The target is the Activator of Hsp90 ATPase homologue 1/2-like C-terminal domain-containing protein from Maritimibacter, and the starting design is a 72-residue minibinder.

Target sequence: MAKAATMIAAPPLVCYEAFATPDRMTEFWFPRVSGPIEKGVTLTWYVGTAPDAHPITVEVVEAMPGERIDIRWGDGTQMTDVSWTFIEKGPMTEVKVTETGFEGDEAAQAAQAIDSTGGFSQVLIAAKALIEHDVSINVVEDRAAG

Starting design: GEEEEDDDDDDEDAAEELAEKMAAIKKLFEEFLEEAKKYADDDDREYYEASKEAVKETYELIMKKLEKKAKQ

Backbone model:
């Protein structure tokens, strides 16, 4: 299981909307997306800004504003489960992201989970910087630049 | 032809504002890593090290972006 969490100094709905709305999410994570997160929709998130950027299929299983997002994502055949929770902790919101359903043997699953944990850590701190300080880090674009 | 309409007070305000933003971002990264350490127990050390390394890379990219923007 991949897992990452952080505390963001904003209400749960503000944190939720950073991931659920294209205008916000594209400022720190995937630079191009096909639409907002809504329960039951299938979206495409693109790994990069090029017109031929690699597409990721995203199936939205649950979308509870300010509380939870559940998706399945991948190449359309091999998919994993990603879940966000948003929990109010006084003036802060705990944002927790988990990923499960990695395939392969134990070593392959562990390697995927460790890699994904690093990636979600970058995503969470980019969201925190955007929400708390209006600083845009684009995780996908910055990693692609090298 | 240099213009005298450049305002040194504007440059000083911009430099101070950048320094405050960089200090806030540094604190933000320190807070993030402290929380990540709490989520990692002894069996999750590789997960914590992966997070720490990824976060350090992101910090360097942000600081480089902020310095580049200040030189505009």
């Amino acid at each position: 299981m991949a897992k990452a969490a952080t505390m963001i100094a904003a209400p749960p709905l503000v944190c939720y909307e950073a991931f659920a709305t294209p205008d916000r999410m594209t400022e720190f994570w995937f630079p191009r997306v096909s639409g907002p997160i809504e329960k039951g929709v299938t979206l495409t998130w693109y790994v990069g800004t090029a017109p031929d950027a690699h597409p990721i299929t995203v199936e939205v299983v649950e979308a509870m504003p300010g509380e939870r997002i559940d998706i399945r994502w991948g190449d359309g055949t091999q998919m994993t489960d990603v879940s966000w929770t948003f929990i109010e902790k006084g003036p802060m919101t705990e944002v927790k992201v988990t990923e499960t359903g990695f395939e392969g043997d134990e070593a392959a699953q562990a390697a995927q989970a460790i890699d994904s944990t690093g990636g979600f850590s970058q995503v969470l701190i980019a969201a925190k910087a955007l929400i708390e300080h209006d600083v845009s880090i684009n995780v996908v674009e910055d990693r692609a630049a090298g | 032809g240099e213009e005298e309409e450049d305002d040194d007070d504007d440059d000083e305000d911009a430099a101070e504002e950048l320094a405050e933003k960089m200090a806030a971002i540094k604190k933000l990264f320190e807070e993030f890593l402290e929380e990540a350490k709490k989520y990692a127990d002894d069996d999750d050390r590789e997960y914590y090290e992966a997070s720490k390394e990824a976060v350090k890379e992101t910090y360097e990219l942000i600081m480089k972006k902020l310095e580049k923007k200040a030189k505009q």

The binder lays two helices against the target. On the first, Leu28, Phe29 and Phe32 meet a largely nonpolar patch around the target's Ile125, while Glu35 and Tyr39 reach its strands. The second follows the target's helix from Ala113 to Gln122, then continues toward Ile137 and Asp142. In the connecting loop, the binder's Asp44 forms a salt bridge with the target's Lys3.

All structures and binding changes described here are computed predictions, not laboratory observations. Each variant makes one substitution in the working design, the best one so far.

Problem: With E57K, would the binder hold the target more firmly?

Solution: No, it is predicted to hold about as firmly as before. Glu57, on the second helix, only grazes the target's Gln122, and lysine finds no lasting contact. The charge reversal probably falls too far outside the interface to matter, and the starting design stays.

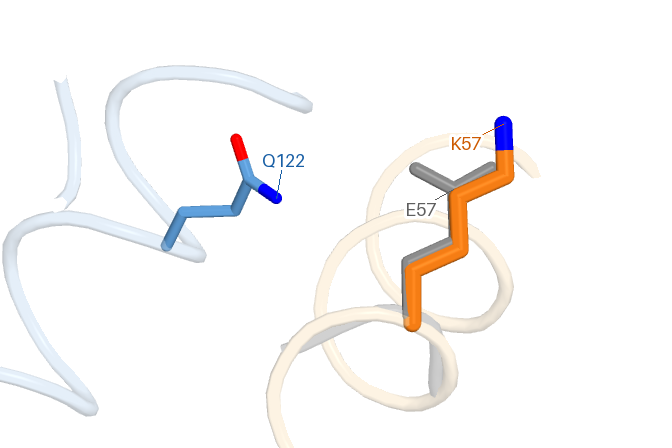
E57K beside the target's Gln122, with the old side chain in gray, the new one in orange and target residues in blue. These views use one predicted model apiece and draw its polar contacts as dashes; the text goes by what most predictions agree on, which may be fewer bonds.

Problem: Does I62Q make the binder stick better?

Solution: Yes, predicted binding improves. Ile62, on the second helix, rests against the target's Ile137. Glutamine keeps that contact and adds a hydrogen bond to the target's Asp142, while the binder's Tyr39 gains packing against the target's Glu94. A side chain with a nonpolar stem and an amide tip plausibly suits a spot where a hydrophobic residue neighbors an acid. I62Q enters the working design.

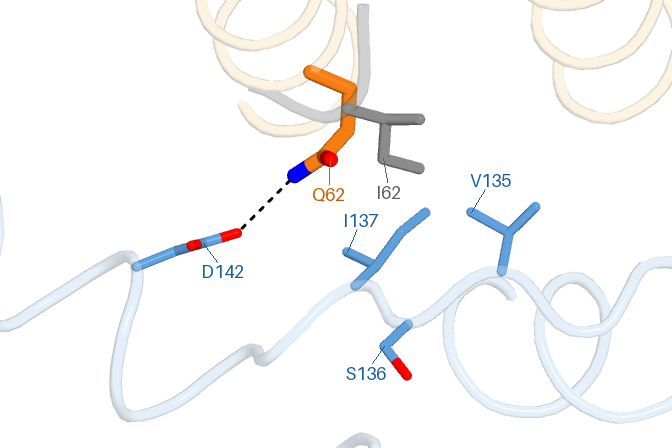
I62Q with the target's Val135, Ser136, Ile137 and Asp142.

Problem: What happens to affinity when S51A is introduced?

Solution: Predicted affinity holds steady. Ser51, on the second helix, hydrogen-bonds to the target's Ser121. Alanine lacks the hydroxyl and merely brushes Thr117, Gly118 and Ser121. The bond may be worth little more than the bonds to water it replaces. Ser51 is kept.

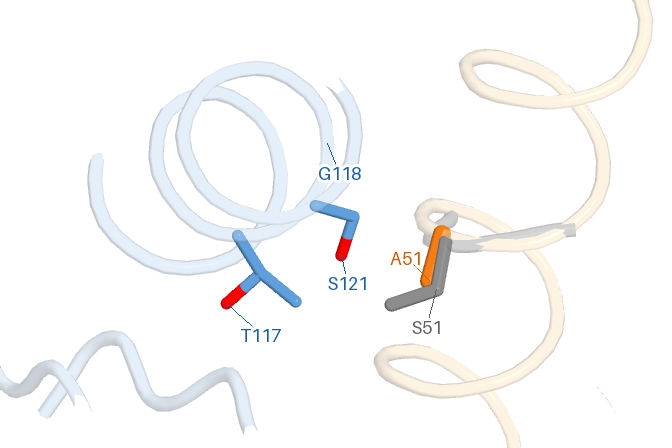
S51A facing the target's Thr117, Gly118 and Ser121.

Problem: Would Y39D give the binder a firmer grip?

Solution: No, the modelled grip is about the same. Tyr39, on the first helix, lies against the target's Ala5, Glu94 and Lys96 and hydrogen-bonds to Glu94. The short aspartate keeps none of this, and the binder's Val55 loses touch with the target's Ile125. However, the binder's Glu35 gains hydrogen bonds to the target's Thr6 and the backbone of Met7, which may compensate. Tyr39 stays.

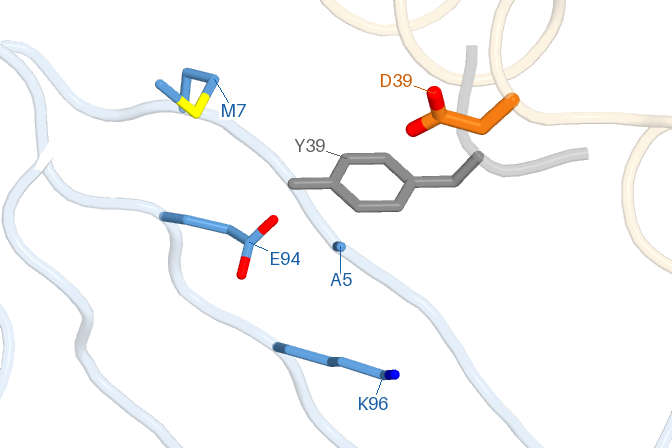
Y39D with the target's Ala5, Met7, Glu94 and Lys96.

Problem: Does Y47L help the binder stick to the target?

Solution: Yes, binding is predicted to improve. In the working design, Tyr47 on the second helix touches the target's Met1, Lys3, Ala113, Ile114 and Thr117, and hydrogen-bonds to the Met1 backbone. Leucine retains only Lys3, Ile114 and Thr117, and the binder's Val55 loses its contact with Ile125. These losses do not explain the gain, though a smaller, helix-friendly side chain may settle more easily between the target's strand and helix. Y47L is carried forward alongside I62Q.

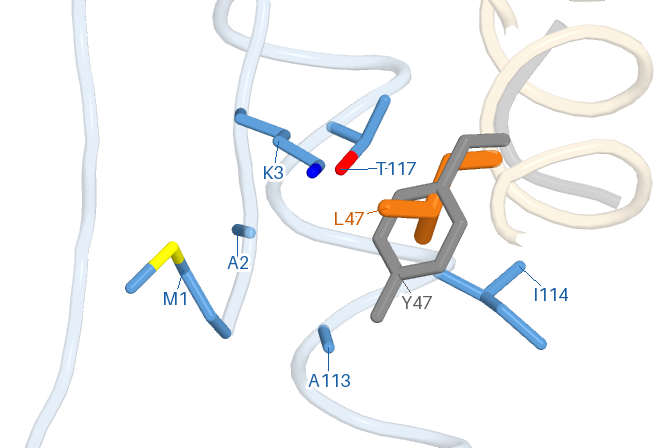
Y47L among the target's Met1, Lys3, Ala113, Ile114 and Thr117.

Problem: How does affinity respond to E57N?

Solution: Computed affinity stays about level. Glu57's faint contact with the target's Gln122 disappears, and asparagine forms nothing stable in its place. Acidic, basic and neutral side chains fare alike here, suggesting that this position mostly faces solvent. Glu57 remains.

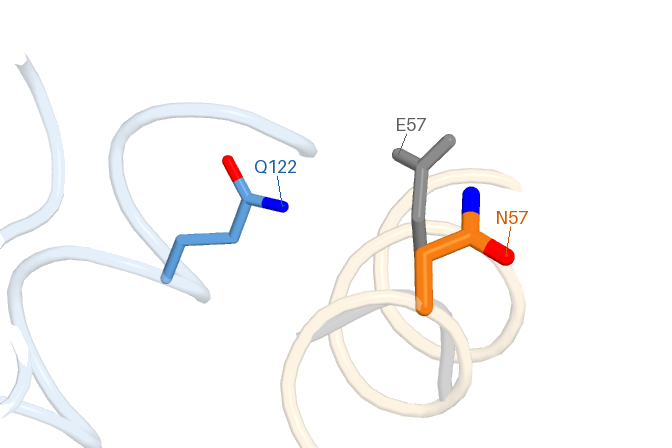
E57N near the target's Gln122.

Problem: Would the binder hold on more tightly with V55A?

Solution: No, the predicted hold is much as before. Val55, on the second helix, sits against the target's Ser121, whereas alanine only skims Ile125. The binder also loses packing from Leu28 to the target's Ile125 and from Phe32 to Leu124, along with Ala54's backbone hydrogen bond to Gln122. The contacts do not show why this costs so little. Val55 is retained.

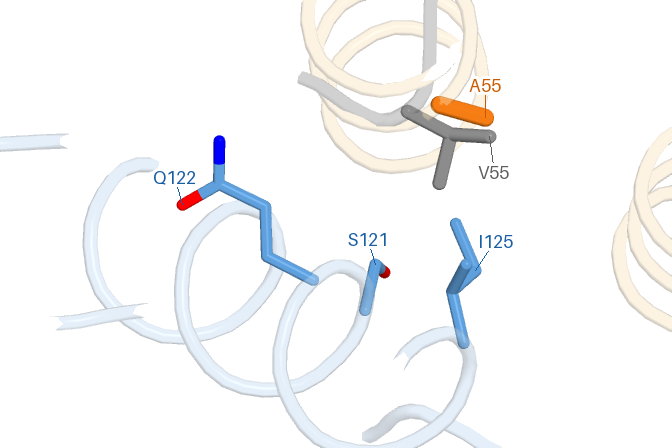
V55A with the target's Ser121, Gln122 and Ile125.

Problem: Does L61N improve binding?

Solution: No, predicted binding stays roughly where it was. Leu61, on the second helix, leans on the target's Asp142, which asparagine scarcely reaches. A nonpolar side chain against an acid probably contributes little to begin with. The working design keeps Leu61.

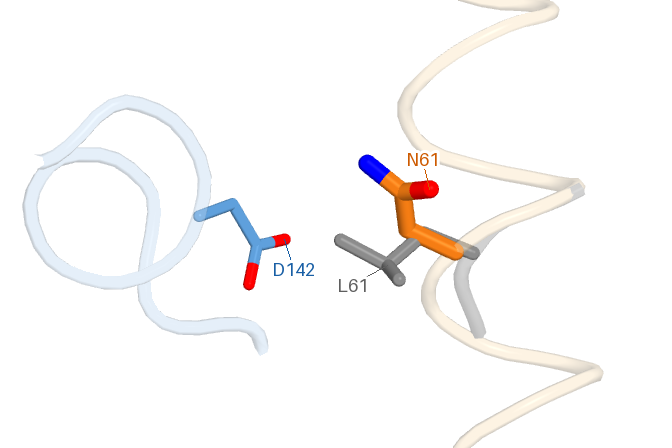
L61N beside the target's Asp142.

Problem: What does A40Y do to affinity?

Solution: Predicted affinity rises by a large margin. Ala40, in the loop between the binder's helices, has no stable contact with the target. Tyrosine reaches across to lie against the target's Lys3 and Thr117 and hydrogen-bonds to the Lys3 backbone. The ring likely fills unused space between the target's first strand and its helix, with the hydrogen bond fixing it in place. A40Y joins I62Q and Y47L in the working design.

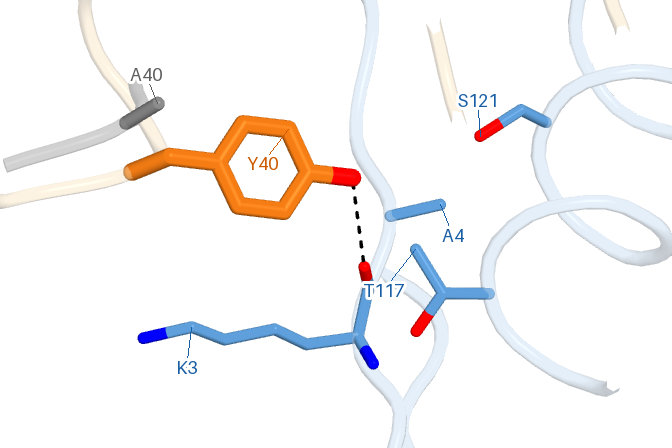
A40Y with the target's Lys3, Ala4, Thr117 and Ser121.

Problem: If the binder carried T58L, would it grip more firmly?

Solution: No, the computed grip is about unchanged. Thr58, on the second helix, hydrogen-bonds to the target's Gln122. Leucine trades that bond for packing against Gln122 and Ile137, while the binder's Leu61 loses contact with Asp142. The gains and losses appear to cancel, and Thr58 stays.

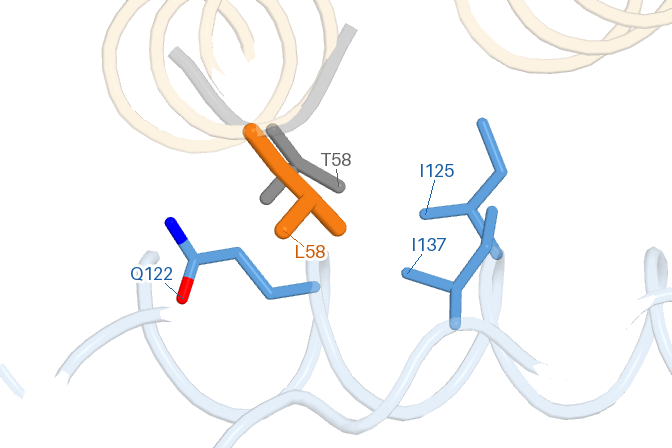
T58L with the target's Gln122, Ile125 and Ile137.

Problem: Does the binder stick better with E46I?

Solution: No, modelled binding is much the same. Glu46, early in the second helix, touches the target's Ile114, and isoleucine does likewise. Glutamate's carbon stem may already provide what this contact needs. Glu46 is kept.

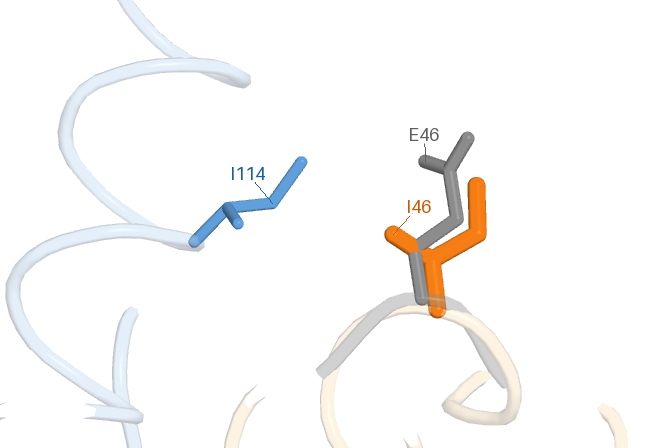
E46I against the target's Ile114.

Problem: What becomes of affinity when Y39F is introduced?

Solution: Affinity is predicted to hold steady. Without tyrosine's hydroxyl, the hydrogen bond to the target's Glu94 goes. The ring keeps Ala5 and Lys96 and exchanges Glu94 for Lys3 and Ala4, while the binder's Glu31 gains a salt bridge with the target's Lys128. As with aspartate, the hydrogen bond seems dispensable. Tyr39 remains.

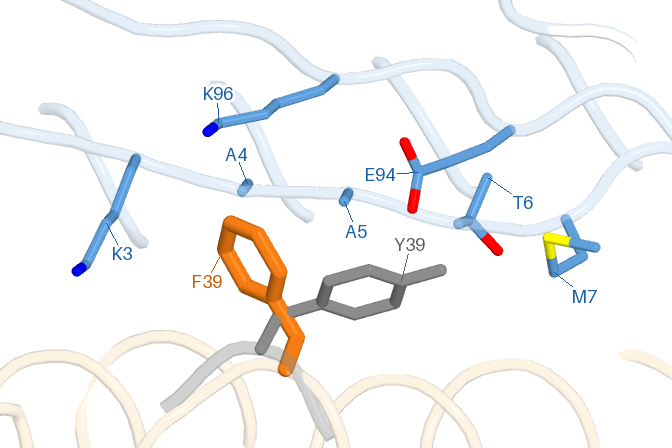
Y39F with the target's Lys3, Ala4, Ala5, Glu94 and Lys96.

Problem: Would L61Y tighten the binder's hold?

Solution: No, the expected hold is about as firm as before. Tyrosine rests against the target's Asp142 just as leucine does, and its hydroxyl gains no hydrogen bond to the target. With asparagine also making little difference, position 61 looks peripheral. Leu61 stays.

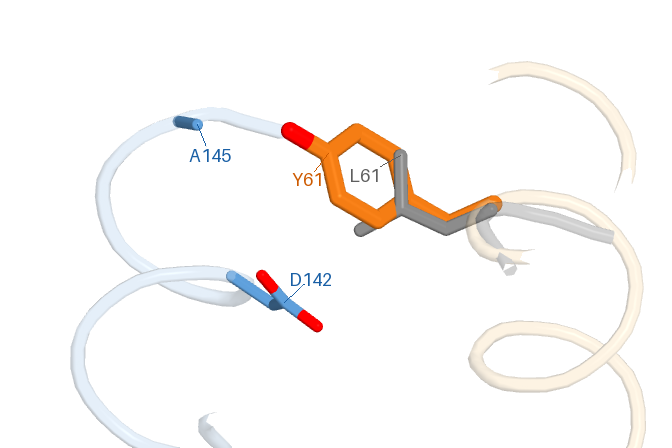
L61Y near the target's Asp142 and Ala145.

Problem: Does Y39I make for better binding?

Solution: No, predicted binding hardly moves. Isoleucine keeps the contact with the target's Ala5 but gives up Glu94 and Lys96, and the salt bridge from the binder's Glu31 to Lys128 appears again. Acidic, aromatic and branched replacements all fare like tyrosine, so either this site contributes little or small adjustments along the first helix make up the difference. Tyr39 is retained.

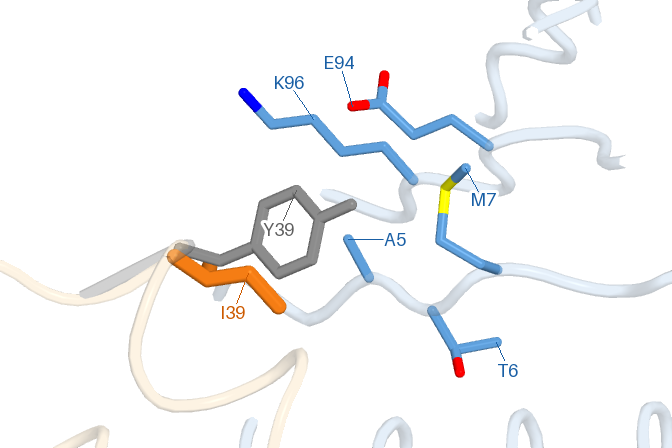
Y39I with the target's Ala5, Glu94 and Lys96.

Problem: What happens to affinity with K21N?

Solution: Computed affinity is essentially unchanged. In the working design, Lys21 on the first helix makes only glancing contact with the target's Val135, and asparagine makes none that lasts. There is probably little to lose at this edge of the interface. Lys21 is kept.

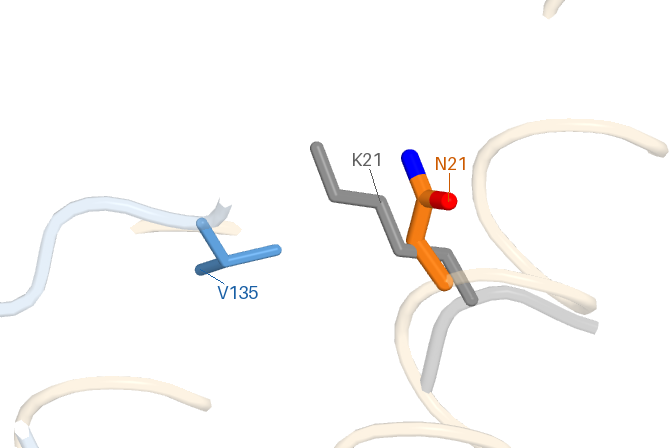
K21N near the target's Val135.

Problem: Would F32Y make the binder hold on more firmly?

Solution: No, it is predicted to hold about equally well. Phe32, on the first helix, nestles among the target's Thr6, Ser121, Leu124 and Ile125. Tyrosine keeps the same neighbors without adding a hydrogen bond to the target, and the binder's Lys21 settles against Val135. The shared ring appears to do the work, and Phe32 stays.

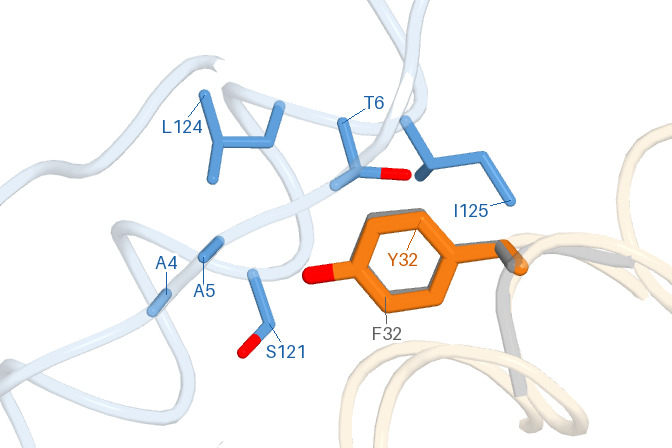
F32Y among the target's Thr6, Ser121, Leu124 and Ile125.

The best design overall carries I62Q, Y47L and A40Y. It is predicted to bind far better than the starting design, and its interface is modelled with confidence.

Final design: GEEEEDDDDDDEDAAEELAEKMAAIKKLFEEFLEEAKKYYDDDDRELYEASKEAVKETYELQMKKLEKKAKQ

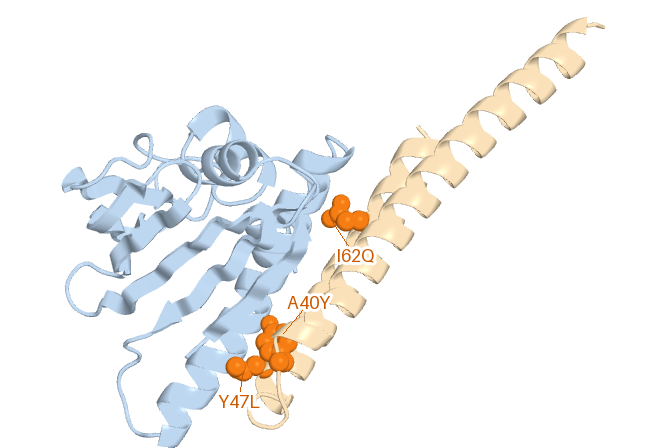
The final complex, with the target in pale blue, the binder in pale orange and the side chains changed by A40Y, Y47L and I62Q as orange spheres.

Against this target, the predictions most strongly favor tyrosine at binder position 40, spanning the target's Lys3 and Thr117 and bonding to the Lys3 backbone. Nearby, they prefer leucine to tyrosine at position 47, against Lys3, Ile114 and Thr117. At position 62 they favor glutamine, which can both touch Ile137 and hydrogen-bond to Asp142.

These residues flank a hydrophobic center, where the binder's Leu28, Phe29 and an aromatic ring at position 32 cover the target's Ile125. Salt bridges from the binder's Asp44 to Lys3 and from Lys65 to Asp142 lie on either side. Leu28, Phe29, Asp44 and Lys65 are never varied, so their importance is inferred from the modelled structure alone.

The predictions argue against leaving a small alanine at position 40, a bulky tyrosine at 47 or a purely nonpolar isoleucine at 62. They offer little reward for the substitutions tried at positions 21, 32, 39, 46, 51, 55, 57, 58 and 61, whether these change charge, add hydrophobic surface or remove a hydrogen bond.